# Shaping a minibinder's interface with a DUF3783 protein

The surface this binder covers combines an exposed strand, the loop that follows it, and flanking helices bearing both charged and nonpolar side chains. It belongs to a DUF3783 domain-containing protein from *Candidatus* Egerieicola, and the sequence used may represent just one domain. The binder has 64 residues and meets it with two helices.

Target sequence: MKARIVRQKRALLWGVDPAGEPAVSTIGICDRLGIVCRLPGKEGWTERVETLLDTPDTQGCPWEQPPLLLLSGLTDAELDDLLAQLRGAKAVWPYKAVVTPYNRSWSLEKLYRELEQEHRAVTGGGNEE

Starting binder: QEEREELRDALADSIILFRFLRIYARRAKGRPDTPEERREAAEIIRLMEKYRRRARELRRRLRQ

Here is the predicted structure of the unmutated complex.
Amino acid sequence: MKARIVRQKRALLWGVDPAGEPAVSTIGICDRLGIVCRLPGKEGWTERVETLLDTPDTQGCPWEQPPLLLLSGLTDAELDDLLAQLRGAKAVWPYKAVVTPYNRSWSLEKLYRELEQEHRAVTGGGNEE
Amino acid sequence: QEEREELRDALADSIILFRFLRIYARRAKGRPDTPEERREAAEIIRLMEKYRRRARELRRRLRQ
């Protein structure tokens, strides 16, 4: 069988202190699962998602808005496994997303704003959907 | 009670991922449509539907 485009498993951890939670627990879980973590500094906000995923960076950018976990290169089963382990460890990520061919060229800001819009419909007042 | 909290957390994950994948489905229109792009879009749509169904199932369980 031919080799496919090789996708490396990546997790972008935005808006967190690399020495605090949920980052420490998430990094530990990702290390055990073979997922490479990226924690860009503040300049990463306007960078393209694909660039951030390919650039080693552990600076982090703690901020007061909800943090984002962005996942790339995982299979269905790998995604489910990661999410279950994060829940078990109480590693809370209010925003989660996956990288797709269509959003990989977006800036991190654009991706975050799209999530923000979608999240408002879910969290507005505790009503069931 | 802890099991219900675990169900609510799993529901939140499913909703977040469903809504994110729906952004992709809505934004993909009008792009060049190669065979590879069609396969990728189909995979994303299947994943979106997976989390939609999981969220509905989890909501039903939480009502019991």
């Amino acid at each position: 069988m031919k080799a496919r485009i090789v996708r490396q498993k990546r997790a972008l951890l935005w808006g967190v202190d690399p020495a605090g939670e949920p980052a420490v627990s998430t990094i530990g879980i990702c290390d055990r699962l073979g997922i490479v973590c990226r924690l860009p500094g503040k300049e990463g906000w306007t960078e393209r998602v694909e660039t951030l995923l390919d650039t080693p960076d552990t600076q982090g950018c703690p901020w007061e808005q909800p943090p984002l976990l962005l996942l790339s290169g995982l299979t269905d089963a790998e995604l489910d496994d990661l999410l279950a382990q994060l829940r078990g460890a109480k590693a809370v990520w209010p925003y989660k997303a996956v990288v797709t061919p269509y959003n990989r060229s977006w800036s991190l800001e654009k991706l975050y704003r799209e999530l923000e819009q979608e999240h408002r419909a879910v969290t507005g007042g505790g009503n069931e959907e | 009670q802890e099991e219900r909290e675990e169900l609510r957390d799993a529901l939140a994950d499913s909703i977040i991922l469903f809504r994110f994948l729906r952004i992709y489905a809505r934004r993909a229109k009008g792009r060049p449509d190669t065979p590879e792009e069609r396969r990728e879009a189909a995979e994303i749509i299947r994943l979106m539907e997976k989390y939609r169904r999981r969220a509905r199932e989890l909501r039903r369980r939480l009502r019991q």

Every structure and verdict here is a computer prediction of the interface, and none is a laboratory measurement. Each design adds mutations to the running best, initially the starting binder, and is compared with it. Mutated residues always belong to the binder.

## The acidic patches and the Pro101 loop

The first design, Arg22→Asn/Glu40→Leu, is predicted to be severely damaging. In the starting binder, Arg22 on helix 1 forms a salt bridge with target Glu118, while Glu40 on helix 2 rests against target Pro101. Neutral asparagine cannot keep that ion pair, and leucine replaces an acid with a greasy side chain. The variant has no reliable placement on the target, so its contacts cannot show which change matters more.

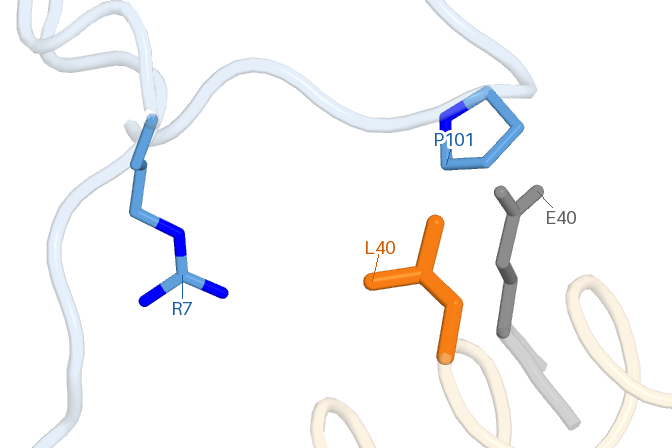
Glu40→Leu near target Arg7 and Pro101, with the old side chain in gray, the new one in orange and target residues in blue. Only one of the repeated predictions is pictured each time, with dashes for its possible hydrogen bonds; the text goes by what most predictions agree on, which may be fewer bonds.

Glu40→Asp/Lys50→His, both on helix 2, is favored by the calculation. Asp40 keeps the contact with target Pro101. His50 trades lysine's salt bridge to target Asp80 for a hydrogen bond and also lies against target Asp76, suggesting that a compact polar ring suits this acidic patch. Elsewhere, binder Arg54 loses its bridge to Asp80, binder Arg19 gains one to target Glu118, and binder Leu17 and Leu21 reach target Ala97 and Val98. Both mutations enter the running best.

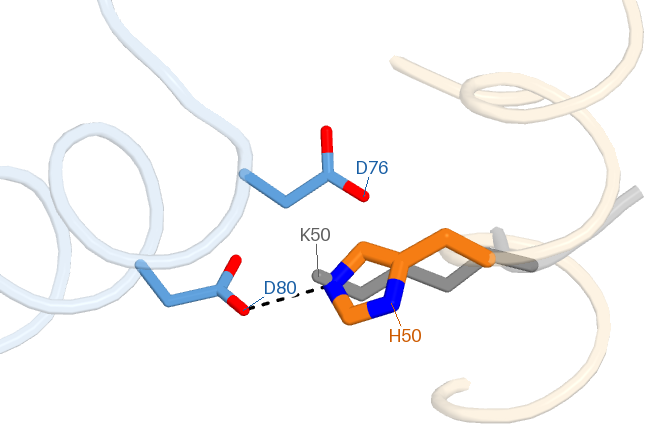
Lys50→His beside target Asp76 and Asp80.

## Helix 1 and its neighbors across the central strand

With Arg19→Asn/Arg27→Ala, predicted affinity decreases. Arg19 on helix 1 holds target Glu118 through a salt bridge and a backbone hydrogen bond, whereas the shorter, neutral asparagine merely touches it. Farther along the helix, Arg27 leans on target Trp106, and alanine finds no lasting partner. Either loss of reach could explain the decline.

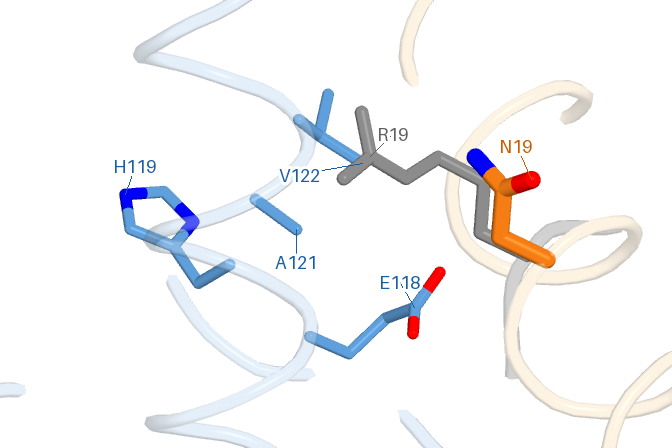
Arg19→Asn with target Glu118, His119, Ala121 and Val122.

Ile16→Val/Glu37→Ala is inferior by the score. Ile16 on helix 1 lies against target Lys96, and valine, one carbon smaller, only grazes it. On helix 2, alanine gives up Glu37's faint contact with target Tyr102. Binder Leu47 also loses target Asp76 and Leu79, and binder Tyr51 sits less snugly at target Asp80, so these small trims may loosen the wider interface.

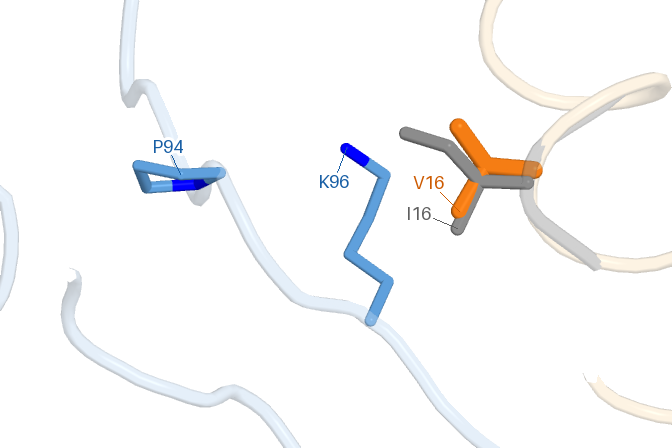
Ile16→Val near target Pro94 and Lys96.

Arg27→His/Ala41→Tyr is predicted to weaken binding. Histidine preserves the contact of position 27 with target Trp106. Ala41 on helix 2 brushes target Tyr102, but the much larger tyrosine makes no consistent contact. Binder Ile23 gains target Glu114, while binder Tyr24 loses its hydrogen bond to target Asn103 and binder Leu47 again leaves Asp76 and Leu79. The added bulk may shift the helices without filling useful space.

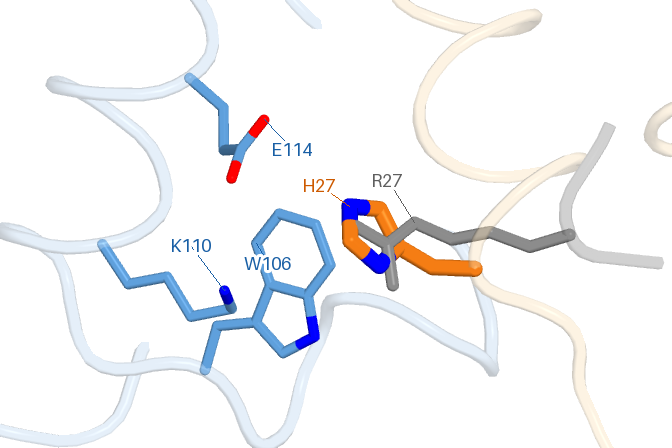
Arg27→His with target Trp106, Lys110 and Glu114.

The calculation strongly disfavors Ile16→Thr/Phe20→Leu, and cannot settle on a bound arrangement. In the running best, these helix 1 residues cover the target's strand: Ile16 meets Lys96, and Phe20 meets Ala97 and Val98 as well as Leu115 on a neighboring helix. Both replacements are smaller, and threonine is also more polar, so together they may leave the strand poorly covered.

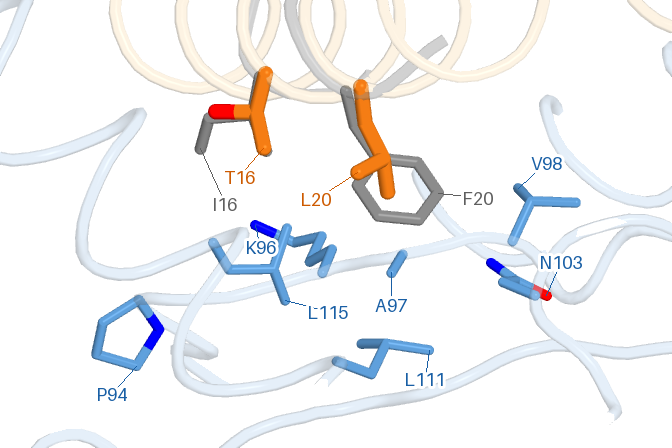
Ile16→Thr and Phe20→Leu near target Lys96, Ala97, Val98 and Leu115.

## From Arg87 to the loop beyond the strand

Predicted affinity falls sharply for Glu6→Tyr/Asp40→Leu. Glu6, early in helix 1, forms a salt bridge with target Arg87, whereas tyrosine only skims Arg87 and nearby Ala84. Leu40 still touches target Pro101, but binder Leu17 loses target Ala97. The broken ion pair is a plausible cause. However, both designs with leucine at position 40 fare badly, so an acid may be preferable there too.

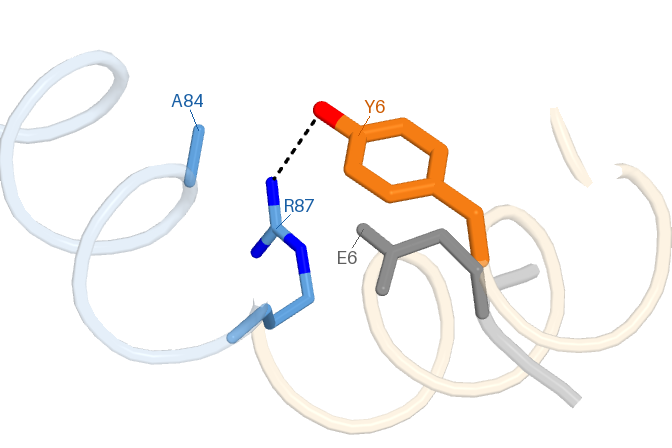
Glu6→Tyr beside target Ala84 and Arg87.

Leu17→Phe/Ala28→Leu is far inferior by the score. On helix 1, Leu17 fits against target Lys96 and Ala97, and Ala28 against target Tyr102. Both mutations enlarge side chains that already reach the target, so crowding is a reasonable guess, though the model offers no trustworthy complex in which to check it.

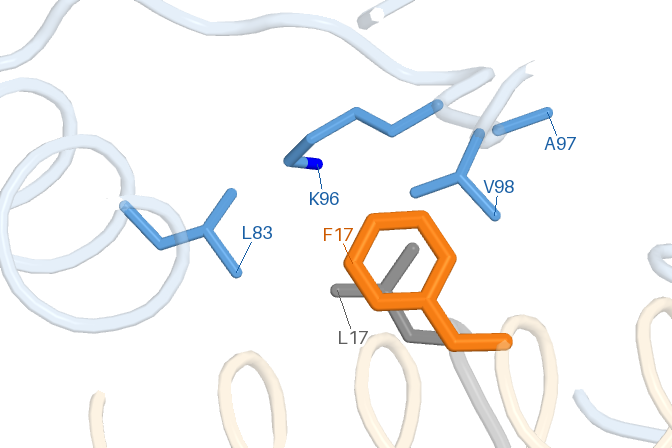
Leu17→Phe with target Leu83, Lys96, Ala97 and Val98.

Ile44→Phe/Arg54→Lys, a pair on helix 2, is predicted to be advantageous. Ile44 touches target Thr100 and Tyr102, while phenylalanine meets Thr100 and Pro101, and aromatic rings often sit well against proline. Arg54 lies near the like-charged target Arg87, whereas lysine contacts target Asp80, which may ease repulsion. Binder Arg27 now reaches Tyr102, although binder Tyr24 loses target Asn103 and binder Arg19 loses its backbone hydrogen bond to target Glu118. The running best takes on both mutations.

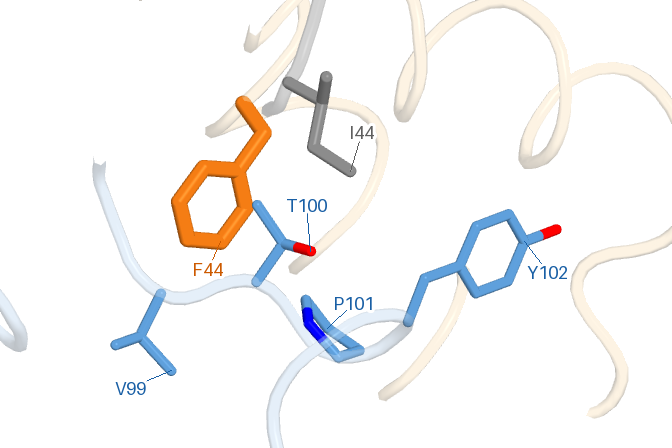
Ile44→Phe against target Val99, Thr100, Pro101 and Tyr102.

## The target helices on either side

Arg27→Ile/Tyr51→His is predicted to weaken binding greatly. Isoleucine maintains the contact of position 27 with target Tyr102. On helix 2, Tyr51 covers target Leu79 and Asp80 and hydrogen-bonds to the latter, while the shorter histidine hardly reaches either. Binder Leu47, His50 and Lys54 also lose contacts along this target helix, suggesting that tyrosine helps seat its neighbors.

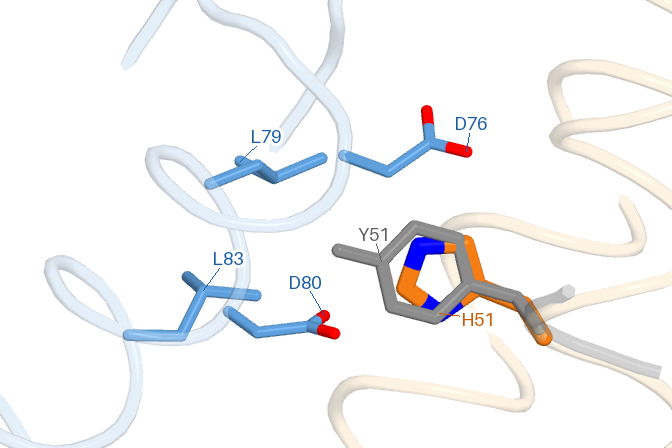
Tyr51→His facing target Asp76, Leu79, Asp80 and Leu83.

Ala10→Met/Arg19→Asn, both on helix 1, is disfavored by the calculation. Methionine touches target Arg87 as alanine does and finds no new partner. Asn19 stays against target Val122 but forfeits the salt bridge to Glu118, and binder Lys54 slips off target Asp80. This second decline with Asn19 hints that arginine's charge and reach are useful here.

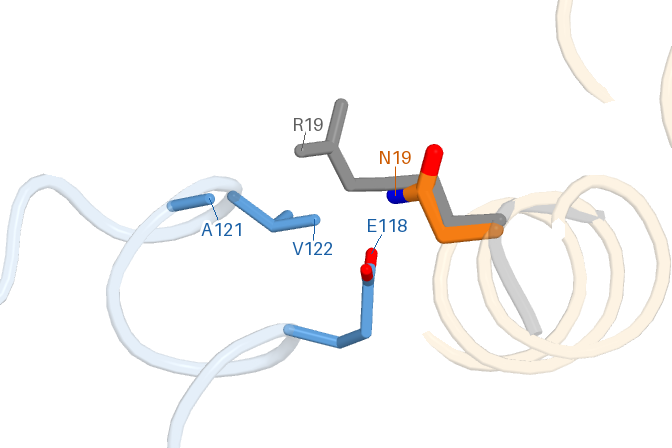
Arg19→Asn near target Glu118, Ala121 and Val122.

For Arg27→Ala/Leu47→Arg, predicted affinity drops. Ala27 retains only a trace of arginine's contact with target Tyr102. Leu47 on helix 2 rests on target Asp76 and Leu79. Arginine keeps Leu79, forms a salt bridge with Asp76 and hydrogen-bonds to the backbone of target Leu74, while binder Lys54 loses target Asp80. The new polar bonds apparently fail to offset the losses, and the pairing leaves their own value unclear.

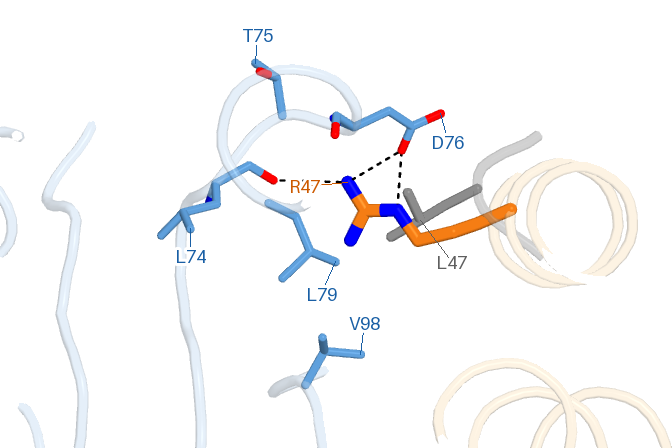
Leu47→Arg among target Leu74, Thr75, Asp76, Leu79 and Val98.

## The Lys96–Val98 strand and its surroundings

Phe20→Met/Phe44→Trp is predicted to be highly damaging. In this running best, Phe20 touches target Ala97 and Leu115, and methionine keeps only Leu115. Trp44 meets the same target residues as phenylalanine, Thr100 and Pro101. Losing touch with the strand may contribute, as may tryptophan's bulk, but the contacts alone do not explain so large a decline.

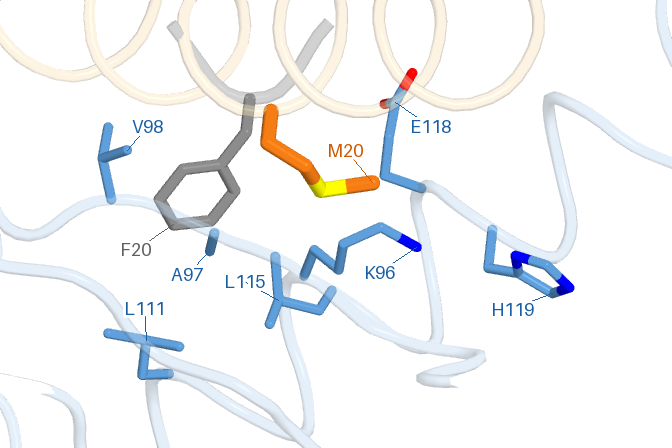
Phe20→Met with target Ala97, Val98, Leu111 and Leu115.

Phe20→Met/Tyr51→Leu is also strongly disfavored by the calculation, and yields no dependable binding geometry. Methionine again replaces the ring that meets target Ala97 and Leu115. Leucine could in principle cover target Leu79, but it lacks the hydroxyl that tyrosine offers target Asp80. Met20 is common to this design and the previous one, so suspicion falls on it, although it never appears alone.

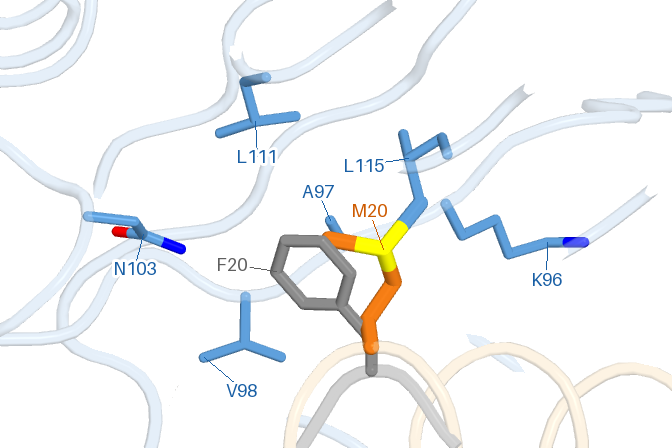
Phe20→Met near target Lys96, Ala97, Val98, Asn103 and Leu115.

Asp13→Lys/Leu17→Met brings a steep decrease in predicted affinity, with no convincing placement of the binder. Asp13 on helix 1 touches target Leu83 and forms salt bridges with both Arg87 and Lys96 of the target. Lysine would put a positive charge between those two cations, a likely source of repulsion. Methionine also replaces the leucine that meets target Ala97, and its share of the effect is unknown.

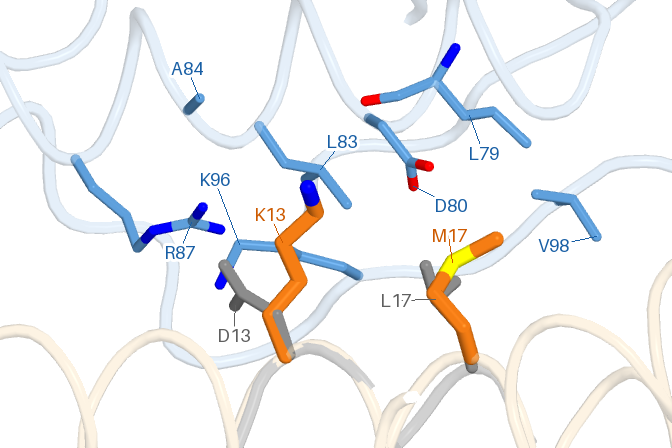
Asp13→Lys and Leu17→Met, laid onto the earlier design's pose, near target Leu83, Arg87, Lys96 and Val98.

Asp9→Ala/Phe20→Gln, both on helix 1, is predicted to strengthen binding. Ala9 touches target Arg87 just as aspartate does. Gln20 gives up target Leu115 but lies along Ala97 and Val98 and hydrogen-bonds to the Val98 backbone, while binder Phe44 also gains Val98. A strand edge can offer unpaired backbone groups, which glutamine's amide can satisfy and the side chains of phenylalanine, leucine and methionine cannot. That is a plausible explanation, though Ala9 may contribute. Both mutations are kept.

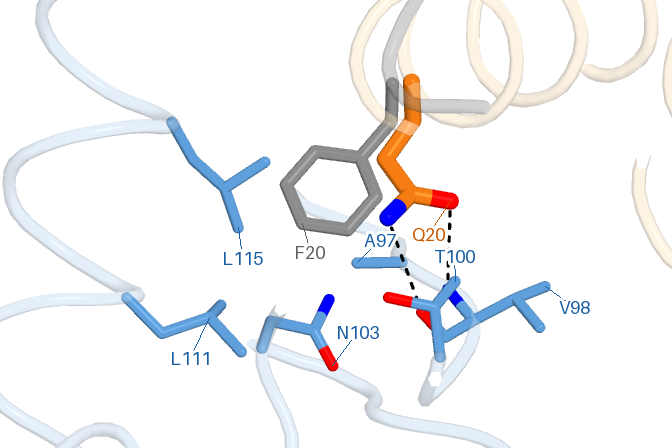
Phe20→Gln with target Ala97, Val98, Thr100 and Leu115.

## The assembled interface

This last design is the best overall, carrying Asp9→Ala/Phe20→Gln/Glu40→Asp/Ile44→Phe/Lys50→His/Arg54→Lys. It is far superior to the starting binder by the score, and its interface is predicted with confidence.

Final binder: QEEREELRAALADSIILFRQLRIYARRAKGRPDTPEERRDAAEFIRLMEHYRRKARELRRRLRQ

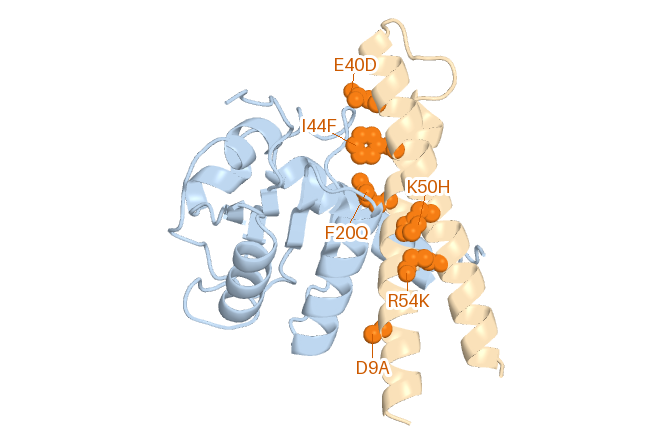
The whole final complex, with the target in pale blue, the binder in pale orange and side chains that differ from the start as orange spheres.

## What this target wants from a binder

Because the mutations come in pairs, each positional preference is an inference. On helix 1, the predictions favor acidic Asp13 between target Arg87 and Lys96, with Glu6 also facing Arg87, and long, basic Arg19 reaching target Glu118. Along the target's strand, they favor nonpolar Ile16 and Leu21, leucine retained at position 17, and an amide at position 20 that bonds to the Val98 backbone.

At the target's Thr100–Tyr102 loop, the preferred binder residues are aromatic Tyr24 and Phe44, a short acid at position 40, and Arg27, which finally hydrogen-bonds to Tyr102. On the target's Asp76–Asp80 helix, the predictions favor Leu47 and Tyr51 covering Leu79, with His50 and Tyr51 hydrogen-bonding to Asp80 and Lys54 forming a salt bridge to it.

The calculations argue against a positive charge at binder position 13, shorter side chains at 16, 19, 27 or 51, leucine at 40, and leucine or methionine at 20. Extra bulk at 17, 28 or 41, or tryptophan at 44, also appears only in disfavored designs.